Client: What chemical problem does this site pose?

Consultant: It is a mostly helical face of a phage glutaredoxin domain-containing protein, where acidic and basic side chains lie among hydrophobic ones. A binder must cover the greasy parts without stranding the charges.

Client: The target sequence: MNVFTVITSDSCGWCHKAMDLLKDAGLDYRIIPIGNKPWLKTTLSMADISTVPQVFRPDGELIGGYEQLRVYLGRH

The starting antibody Fv: VH: QVQLQQWGAGLLKPSETLSLTCAVYGGSFSSYHDSWIRQPPGKGLEWIGEITRRGSTIYNPSLKSRVTISVDTSKNQFSLKLSSVTAADTAVYYCARTEFKPRKFEKQNWGQGTLVTVSS VL: DVVMTQSPLSLPVTPGEPASISCRSSQSLLYSKGKYVLDWYLQKPGQSPQLLIYLASKRASGVPDRFSGSGSGTDFTLKISRVEAEDVGVYYCMQALSFPYTFGQGTKVEIK

Predicted structure:
């Protein structure tokens, strides 16, 4: 799989910024809206994750939010 | 290779709007972000904010209410506006472009700087 | 905001001797597995800043190997193994982990 995963919410400005970073980098991604998925909120909360966006690499490794994605894409 | 040229008015009165433009020459088609940084005379550097080529901005919260960064991709230019200036805004203002290809390279080029003086 | 504190603020040096500049952050700059998002810049007299070191320890392209960076967590050091006359200027550390990006106050290196 060569597709990033972005967990989003409605009206999330940082989520749009994260997706724009991926687009600008020419990287494919899918979104998972958290809105009406209480099971996903609960699952993230169990991992001490309480914010969106949350971006995952194609291999499933967590990058984090916008700031972490910004470093990931620019630092090598 | 990549060169940044900046311009704008260097002398302002209090309450006016600072306006600077930065043009980028010789770039690649890599991804990039454009930034503004300022340096008051004899002092250190302050990051003002950045903009992507799609127009997405992030501003230093200390300036957010007064700052606007814009991009004109057709001219390969980006600009800074800072409203309601005071003497505290007197500084050399720098533009910069950070170019990257994900997981391959990152490089950065700065403009020459523009001294903006806010007089009484 | 992450506060970056440099010491010393002024560093007179003799050419050929080593120099060392310290930078401390108010929060950890850890990004992942031993990677710290701490950059060093040099601003030579009358010039724009230029990147010397990124990720705490990696030299930017074209930077001489007499420059080295080290450190972890909140405590970082830039070393110049043998200062040359062209190395004069103001050195800044900067964190680029969290917005807003913030710089240290600068360390002025000059020939005594």
């Amino acid at each position: 799989m060569n597709v990033f995963t972005v967990i989003t919410s409605d009206s999330c400005g940082w989520c749009h910024k994260a997706m724009d970073l991926l687009k600008d980098a020419g990287l494919d991604y899918r979104i998972i809206p958290i809105g009406n998925k209480p099971w996903l909120k609960t699952t993230l909360s169990m991992a001490d994750i309480s914010t969106v966006p949350q971006v995952f690499r194609p291999d499933g490794e967590l990058i984090g939010g916008y700031e972490q994605l910004r470093v990931y894409l620019g630092r090598h | 290779q990549v060169q940044l040229q900046q311009w704008g008015a260097g002398l302002l009165k209090p309450s006016e709007t600072l306006s600077l433009t930065c043009a980028v020459y010789g770039g690649s088609f890599s991804s990039y972000h454009d930034s503004w940084i300022r340096q008051p005379p004899g002092k250190g550097l302050e990051w003002i904010g950045e903009i992507t080529r799609r127009g997405s901005t992030i501003y230093n919260p200390s300036l957010k209410s007064r700052v606007t960064i814009s991009v004109d991709t057709s001219k390969n230019q980006f600009s800074l506006k800072l409203s309601s200036v005071t003497a505290a805004d007197t500084a050399v203002y720098y533009c910069a472009r950070t170019e990257f290809k994900p997981r391959k390279f990152e490089k950065q080029n700065w403009g020459q700087g523009t001294l903006v003086t806010v007089s009484s | 905001d992450v506060v970056m504190t440099q010491s010393p603020l002024s560093l007179p040096v003799t050419p050929g001797e080593p120099a060392s500049i310290s930078c401390r952050s108010s929060q950890s700059l850890l990004y992942s597995k031993g990677k710290y998002v701490l950059d060093w810049y040099l601003q030579k007299p009358g010039q724009s800043p230029q990147l010397l070191i990124y990720l705490a320890s990696k030299r930017a392209s074209g930077v001489p190997d007499r420059f080295s960076g080290s450190g972890s967590g909140t405590d970082f050091t830039l070393k110049i193994s043998r200062v040359e006359a062209e190395d004069v200027g103001v050195y800044y550390c900067m964190q680029a982990l969290s917005f807003p990006y913030t710089f240290g106050q600068g360390t002025k290196v000059e020939i005594k």

Consultant: All structures and binding effects here are computed, not measured. Numbering is sequential along each chain, and residues without a VH or VL label are the target's.

Client: VH Thr52, in CDR-H2, only grazes Asp24. Does T52I enhance binding?

Consultant: Yes, predicted binding rises greatly, making this the best design so far. The isoleucine rests against Asp20, Leu21 and Asp24, probably burying nonpolar surface that threonine left uncovered.

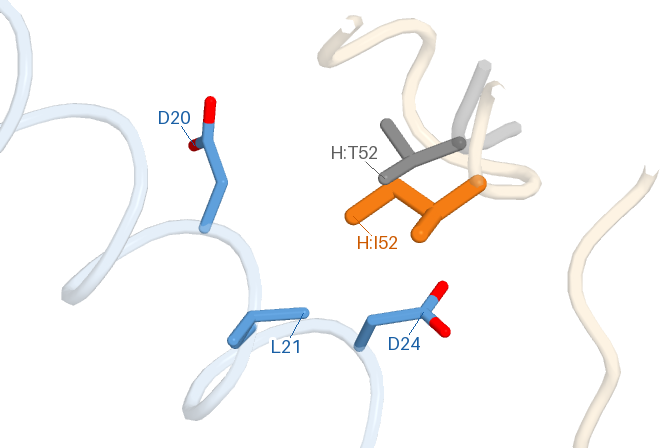
VH T52I beside Asp20, Leu21 and Asp24, with the old side chain gray, the new one orange and target residues blue. Throughout, dashed lines are the polar contacts of just the one model drawn; only those that persist from model to model count as bonds in the text.

Client: Nearby VH Ser56 touches Asp20. Summarise the consequence of S56V.

Consultant: Sharply reduced binding is predicted. Valine reaches Lys17 as well, but VH Ile52 loses Asp24. A branched, nonpolar group may suit this charged spot poorly, though the contacts don't settle it.

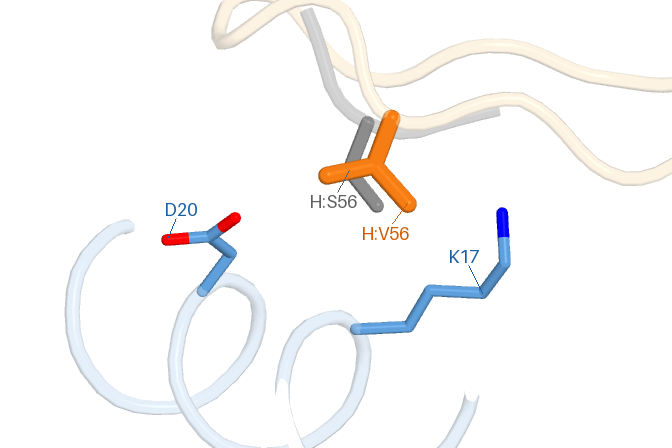
VH S56V with Lys17 and Asp20.

Client: VL Tyr31, in CDR-L1, lies against Gln68, Val71 and Tyr72. True or false: Y31N strengthens binding.

Consultant: False; predicted binding gets much weaker, and no reliable pose emerges. A small amide presumably cannot replace the ring's broad surface.

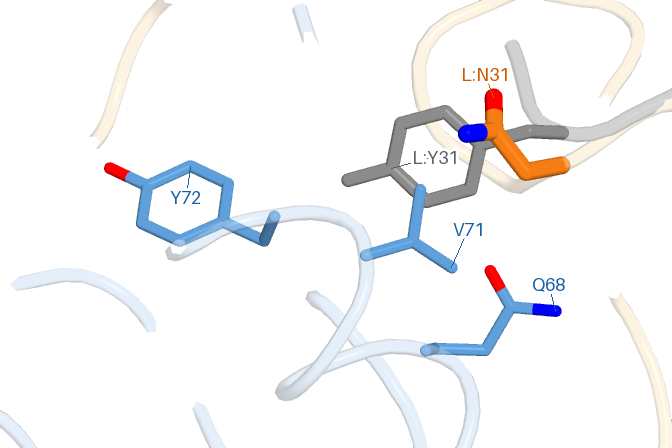
VL Y31N, overlaid on the earlier pose, with Gln68, Val71 and Tyr72.

Client: VH Arg53 skims Asp24, and VH Phe100, in CDR-H3, sits on Gly74. Say whether R53T/F100P raises binding.

Consultant: It doesn't; the prediction falls steeply. The threonine hydrogen-bonds to Asp24, but proline hardly reaches Leu73 and Gly74, and VH Arg103 loses its backbone hydrogen bond to Leu73. Proline may distort the loop, though either change could be responsible.

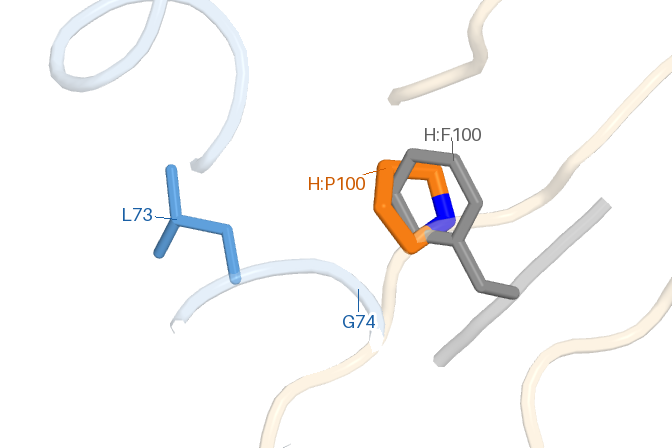
VH F100P with Leu73 and Gly74.

Client: Return to VH Ser56, on Asp20, and VL Tyr31, on Gln68, Val71 and Tyr72. Is binding gained or reduced with VH S56T/VL Y31S?

Consultant: Greatly reduced in the prediction, with no dependable pose. Branching at VH 56 and ring loss at VL 31 both echo earlier setbacks, so the blame can't be assigned.

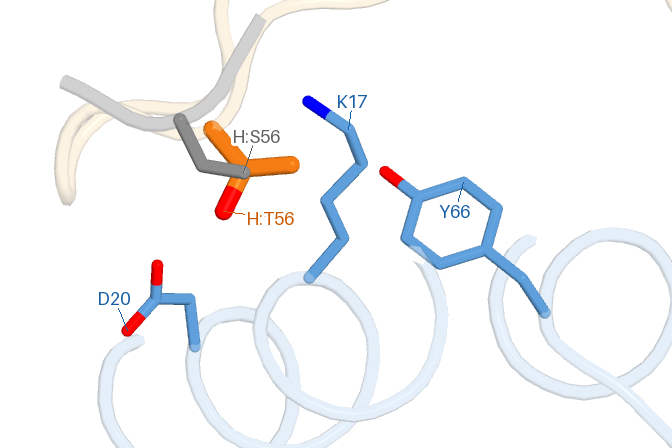
VH S56T, overlaid on the earlier pose, with Lys17, Asp20 and Tyr66.

Client: VH Arg54 touches Asp24 and the similarly charged Lys23. Does R54Q cost us anything?

Consultant: No cost; predicted binding holds, but we keep arginine. Glutamine meets Asp20 and Asp24, perhaps trading attraction to those acids for relief from Lys23.

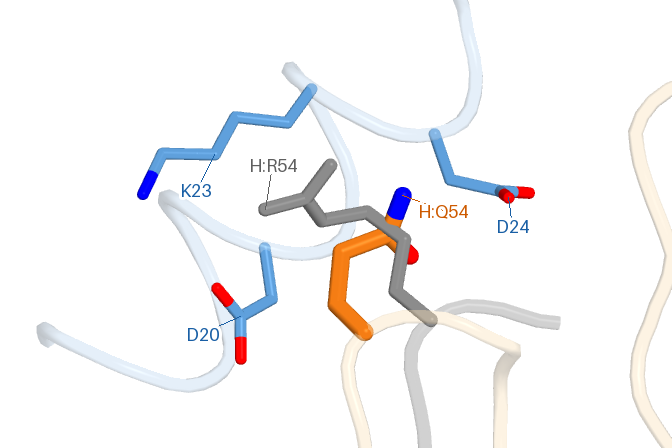
VH R54Q with Asp20, Lys23 and Asp24.

Client: VH Glu50 forms a salt bridge with Arg70. Does E50A enhance binding?

Consultant: No, it reduces predicted binding severely and leaves the pose uncertain. Arg70 probably needs that countercharge when the binder covers it.

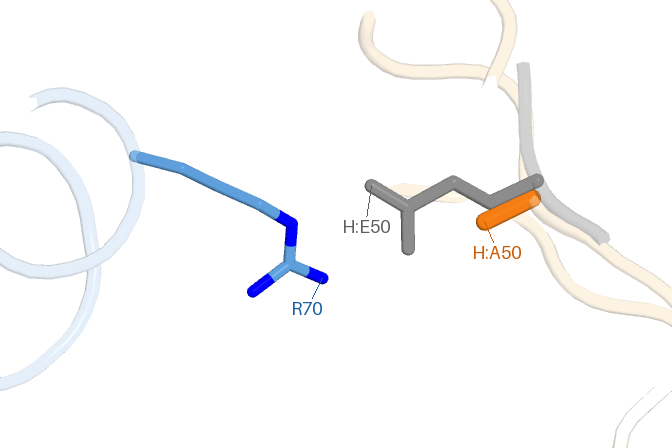
VH E50A, overlaid on the earlier pose, with Arg70.

Client: VH Ile52 covers Asp20, Leu21 and Asp24, while VH Phe100 contacts Gly74. Summarise the effect of I52T/F100L.

Consultant: Much weaker predicted binding. Leucine still meets Gly74, but threonine again just brushes Asp24. Undoing the earlier gain could explain this, so leucine's own effect is unclear.

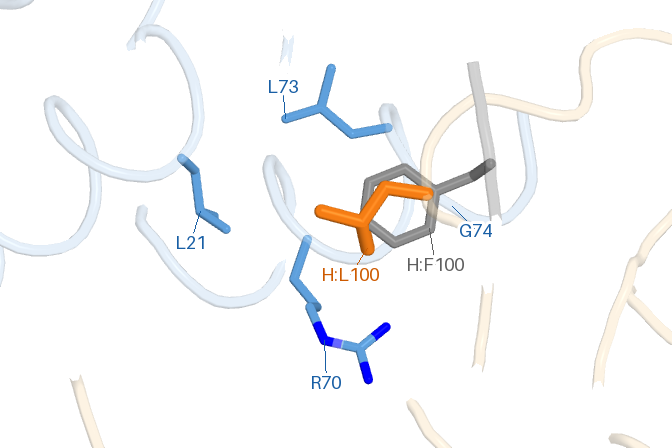
VH F100L with Leu21, Arg70, Leu73 and Gly74, the old binder overlaid on the new pose.

Client: VH His33, in CDR-H1, and VL Tyr101, in CDR-L3, both hydrogen-bond to Arg70, and the tyrosine also leans on it. True or false: VH H33F/VL Y101F strengthens binding.

Consultant: True, predicted binding improves, and both changes join VH Ile52 in the best design so far. The hydrogen bonds go, but both rings pack against Arg70, and VH Phe33 also reaches Leu21. With VH Glu50 pairing its charge, Arg70 may gain more from nonpolar cover. Neither change can be credited alone.

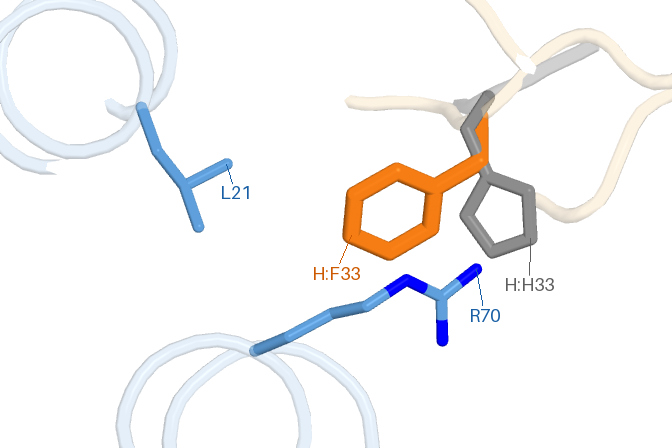
VH H33F with Leu21 and Arg70.

Client: VH Ser31 grazes Asp24 and Ala25, and VH Phe105 grazes Gly74, Arg75 and His76. Say whether S31F/F105L raises binding.

Consultant: It doesn't; the prediction is flat, so neither is kept. The new ring meets Leu21, Ala25 and Leu73, while the leucine makes no lasting contact. VH Phe100 loses Leu73 and VH Arg54 its salt bridge to Asp20, possibly cancelling any gain.

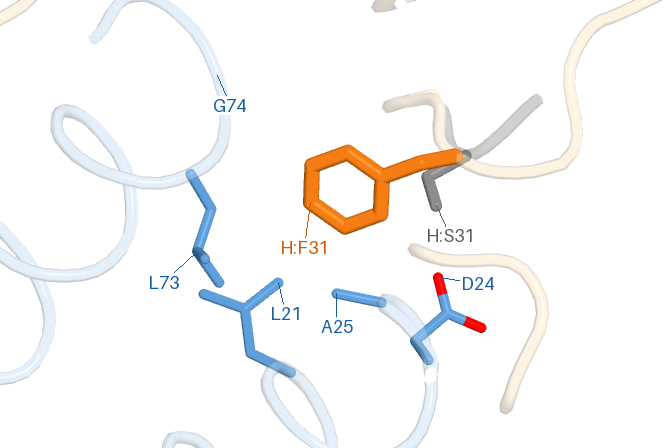
VH S31F with Leu21, Asp24, Ala25, Leu73 and Gly74.

Client: Take VH F105L alone, replacing that light touch on Gly74, Arg75 and His76. Is binding gained or reduced?

Consultant: Neither; predicted binding is about unchanged, and we leave it out. The leucine's backbone hydrogen-bonds to that of Gly74. This side chain seems to matter little, suggesting that S31F added little too.

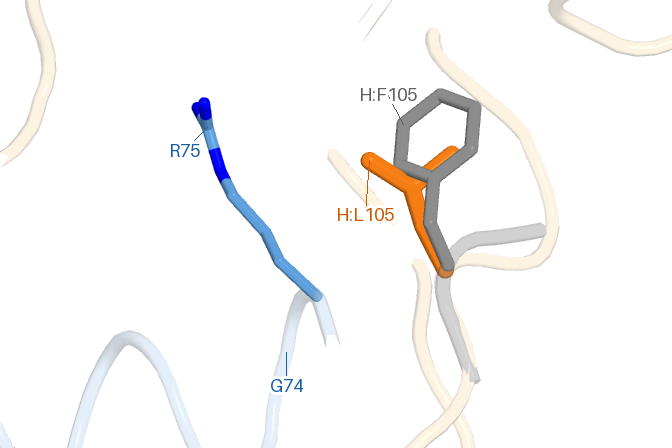
VH F105L with Gly74 and Arg75.

Client: VH Arg103 lies on Tyr72 and His76, bonds backbone to backbone with Leu73, and sits near the positive Arg57. Does R103K cost us anything?

Consultant: No predicted cost, and no reason to adopt it. Lysine avoids Arg57 and keeps the other contacts, so the guanidinium looks dispensable.

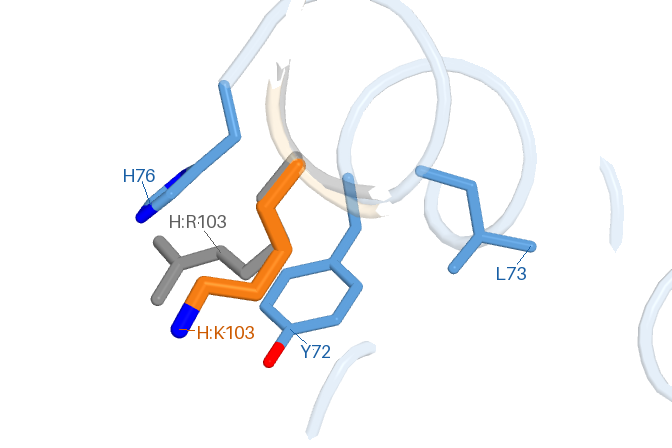
VH R103K with Tyr72, Leu73 and His76.

Client: VL Tyr31 still covers Gln68, Val71 and Tyr72. Does Y31F enhance binding?

Consultant: No, predicted binding is essentially unaltered, and tyrosine stays. Phenylalanine covers the same residues. Given the asparagine result, the ring probably matters rather than the hydroxyl.

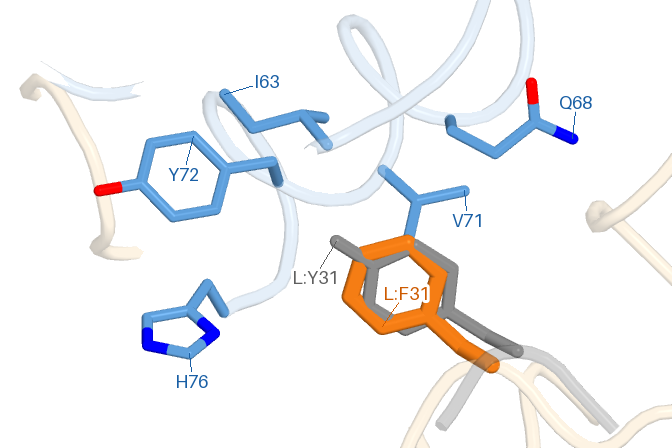
VL Y31F with Ile63, Gln68, Val71, Tyr72 and His76.

Client: Back to VH Arg103, against Tyr72, Leu73 and His76 and near Arg57. Summarise the consequence of R103I.

Consultant: Much the same predicted binding, so arginine remains. Isoleucine preserves the packing and the backbone bond, which apparently need no charge.

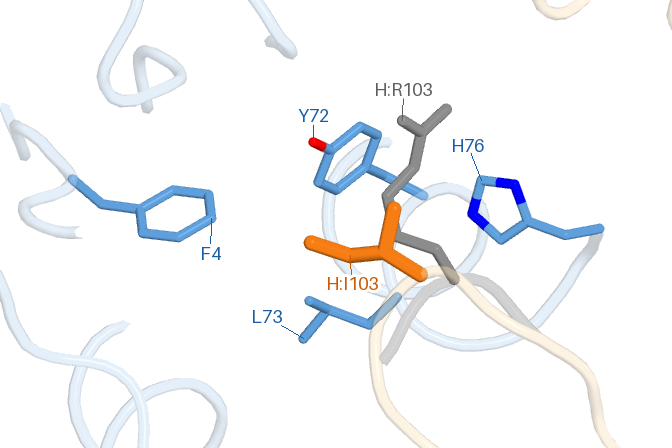
VH R103I with Phe4, Tyr72, Leu73 and His76.

Client: VL Asp39, in CDR-L1, forms a salt bridge with Arg75. True or false: D39N strengthens binding.

Consultant: False; predicted binding gets far weaker. Asparagine scarcely contacts Arg75, and VH Arg103 loses Tyr72 and Leu73. The similar shape points to the missing charge as the cause.

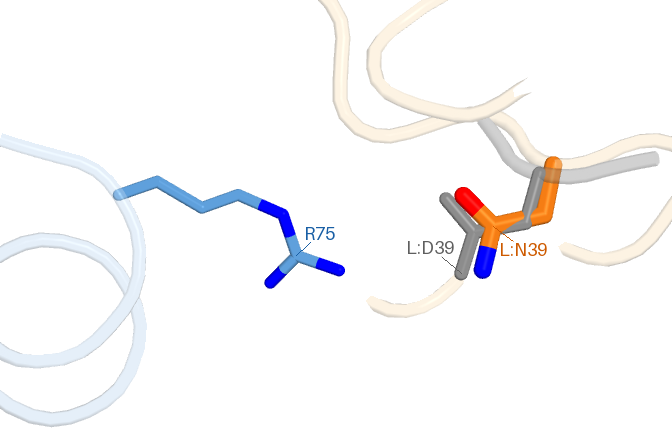
VL D39N with Arg75.

Client: Which design comes out best overall?

Consultant: The one carrying VH H33F/T52I and VL Y101F. It has a confidently modelled interface and is predicted to bind far better than the start.

Its sequence: VH: QVQLQQWGAGLLKPSETLSLTCAVYGGSFSSYFDSWIRQPPGKGLEWIGEIIRRGSTIYNPSLKSRVTISVDTSKNQFSLKLSSVTAADTAVYYCARTEFKPRKFEKQNWGQGTLVTVSS VL: DVVMTQSPLSLPVTPGEPASISCRSSQSLLYSKGKYVLDWYLQKPGQSPQLLIYLASKRASGVPDRFSGSGSGTDFTLKISRVEAEDVGVYYCMQALSFPFTFGQGTKVEIK

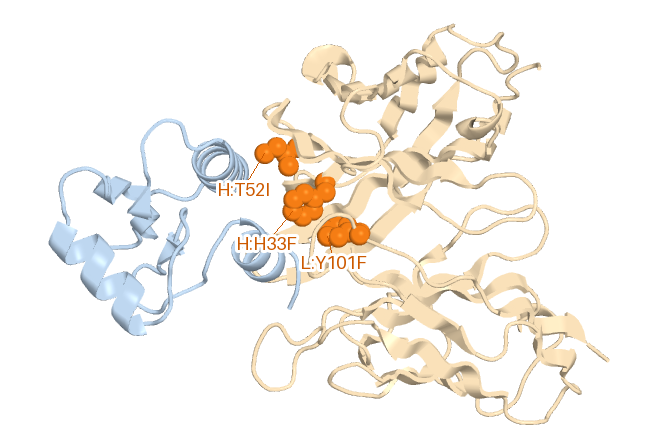
The final complex, with the target pale blue, the binder pale orange and side chains that differ from the start as orange spheres.

Client: So what does this target want from a binder?

Consultant: The predictions favor acids opposite two of its arginines: VH Glu50 for Arg70 and VL Asp39 for Arg75. They also favor hydrophobic cover, with isoleucine at VH 52 over Leu21, an aromatic ring at VL 31 over Val71 and Tyr72, and phenylalanines at VH 33 and VL 101, as a pair, around Arg70. VH 54, 103 and 105 tolerate the substitutions tried, and extra contacts alone promise no gain. Avoid neutralising either acid, putting a small polar residue at VL 31, or replacing VH Ser56 with a branched one. Keep VH Phe100 too, although its replacements were only tried alongside other changes.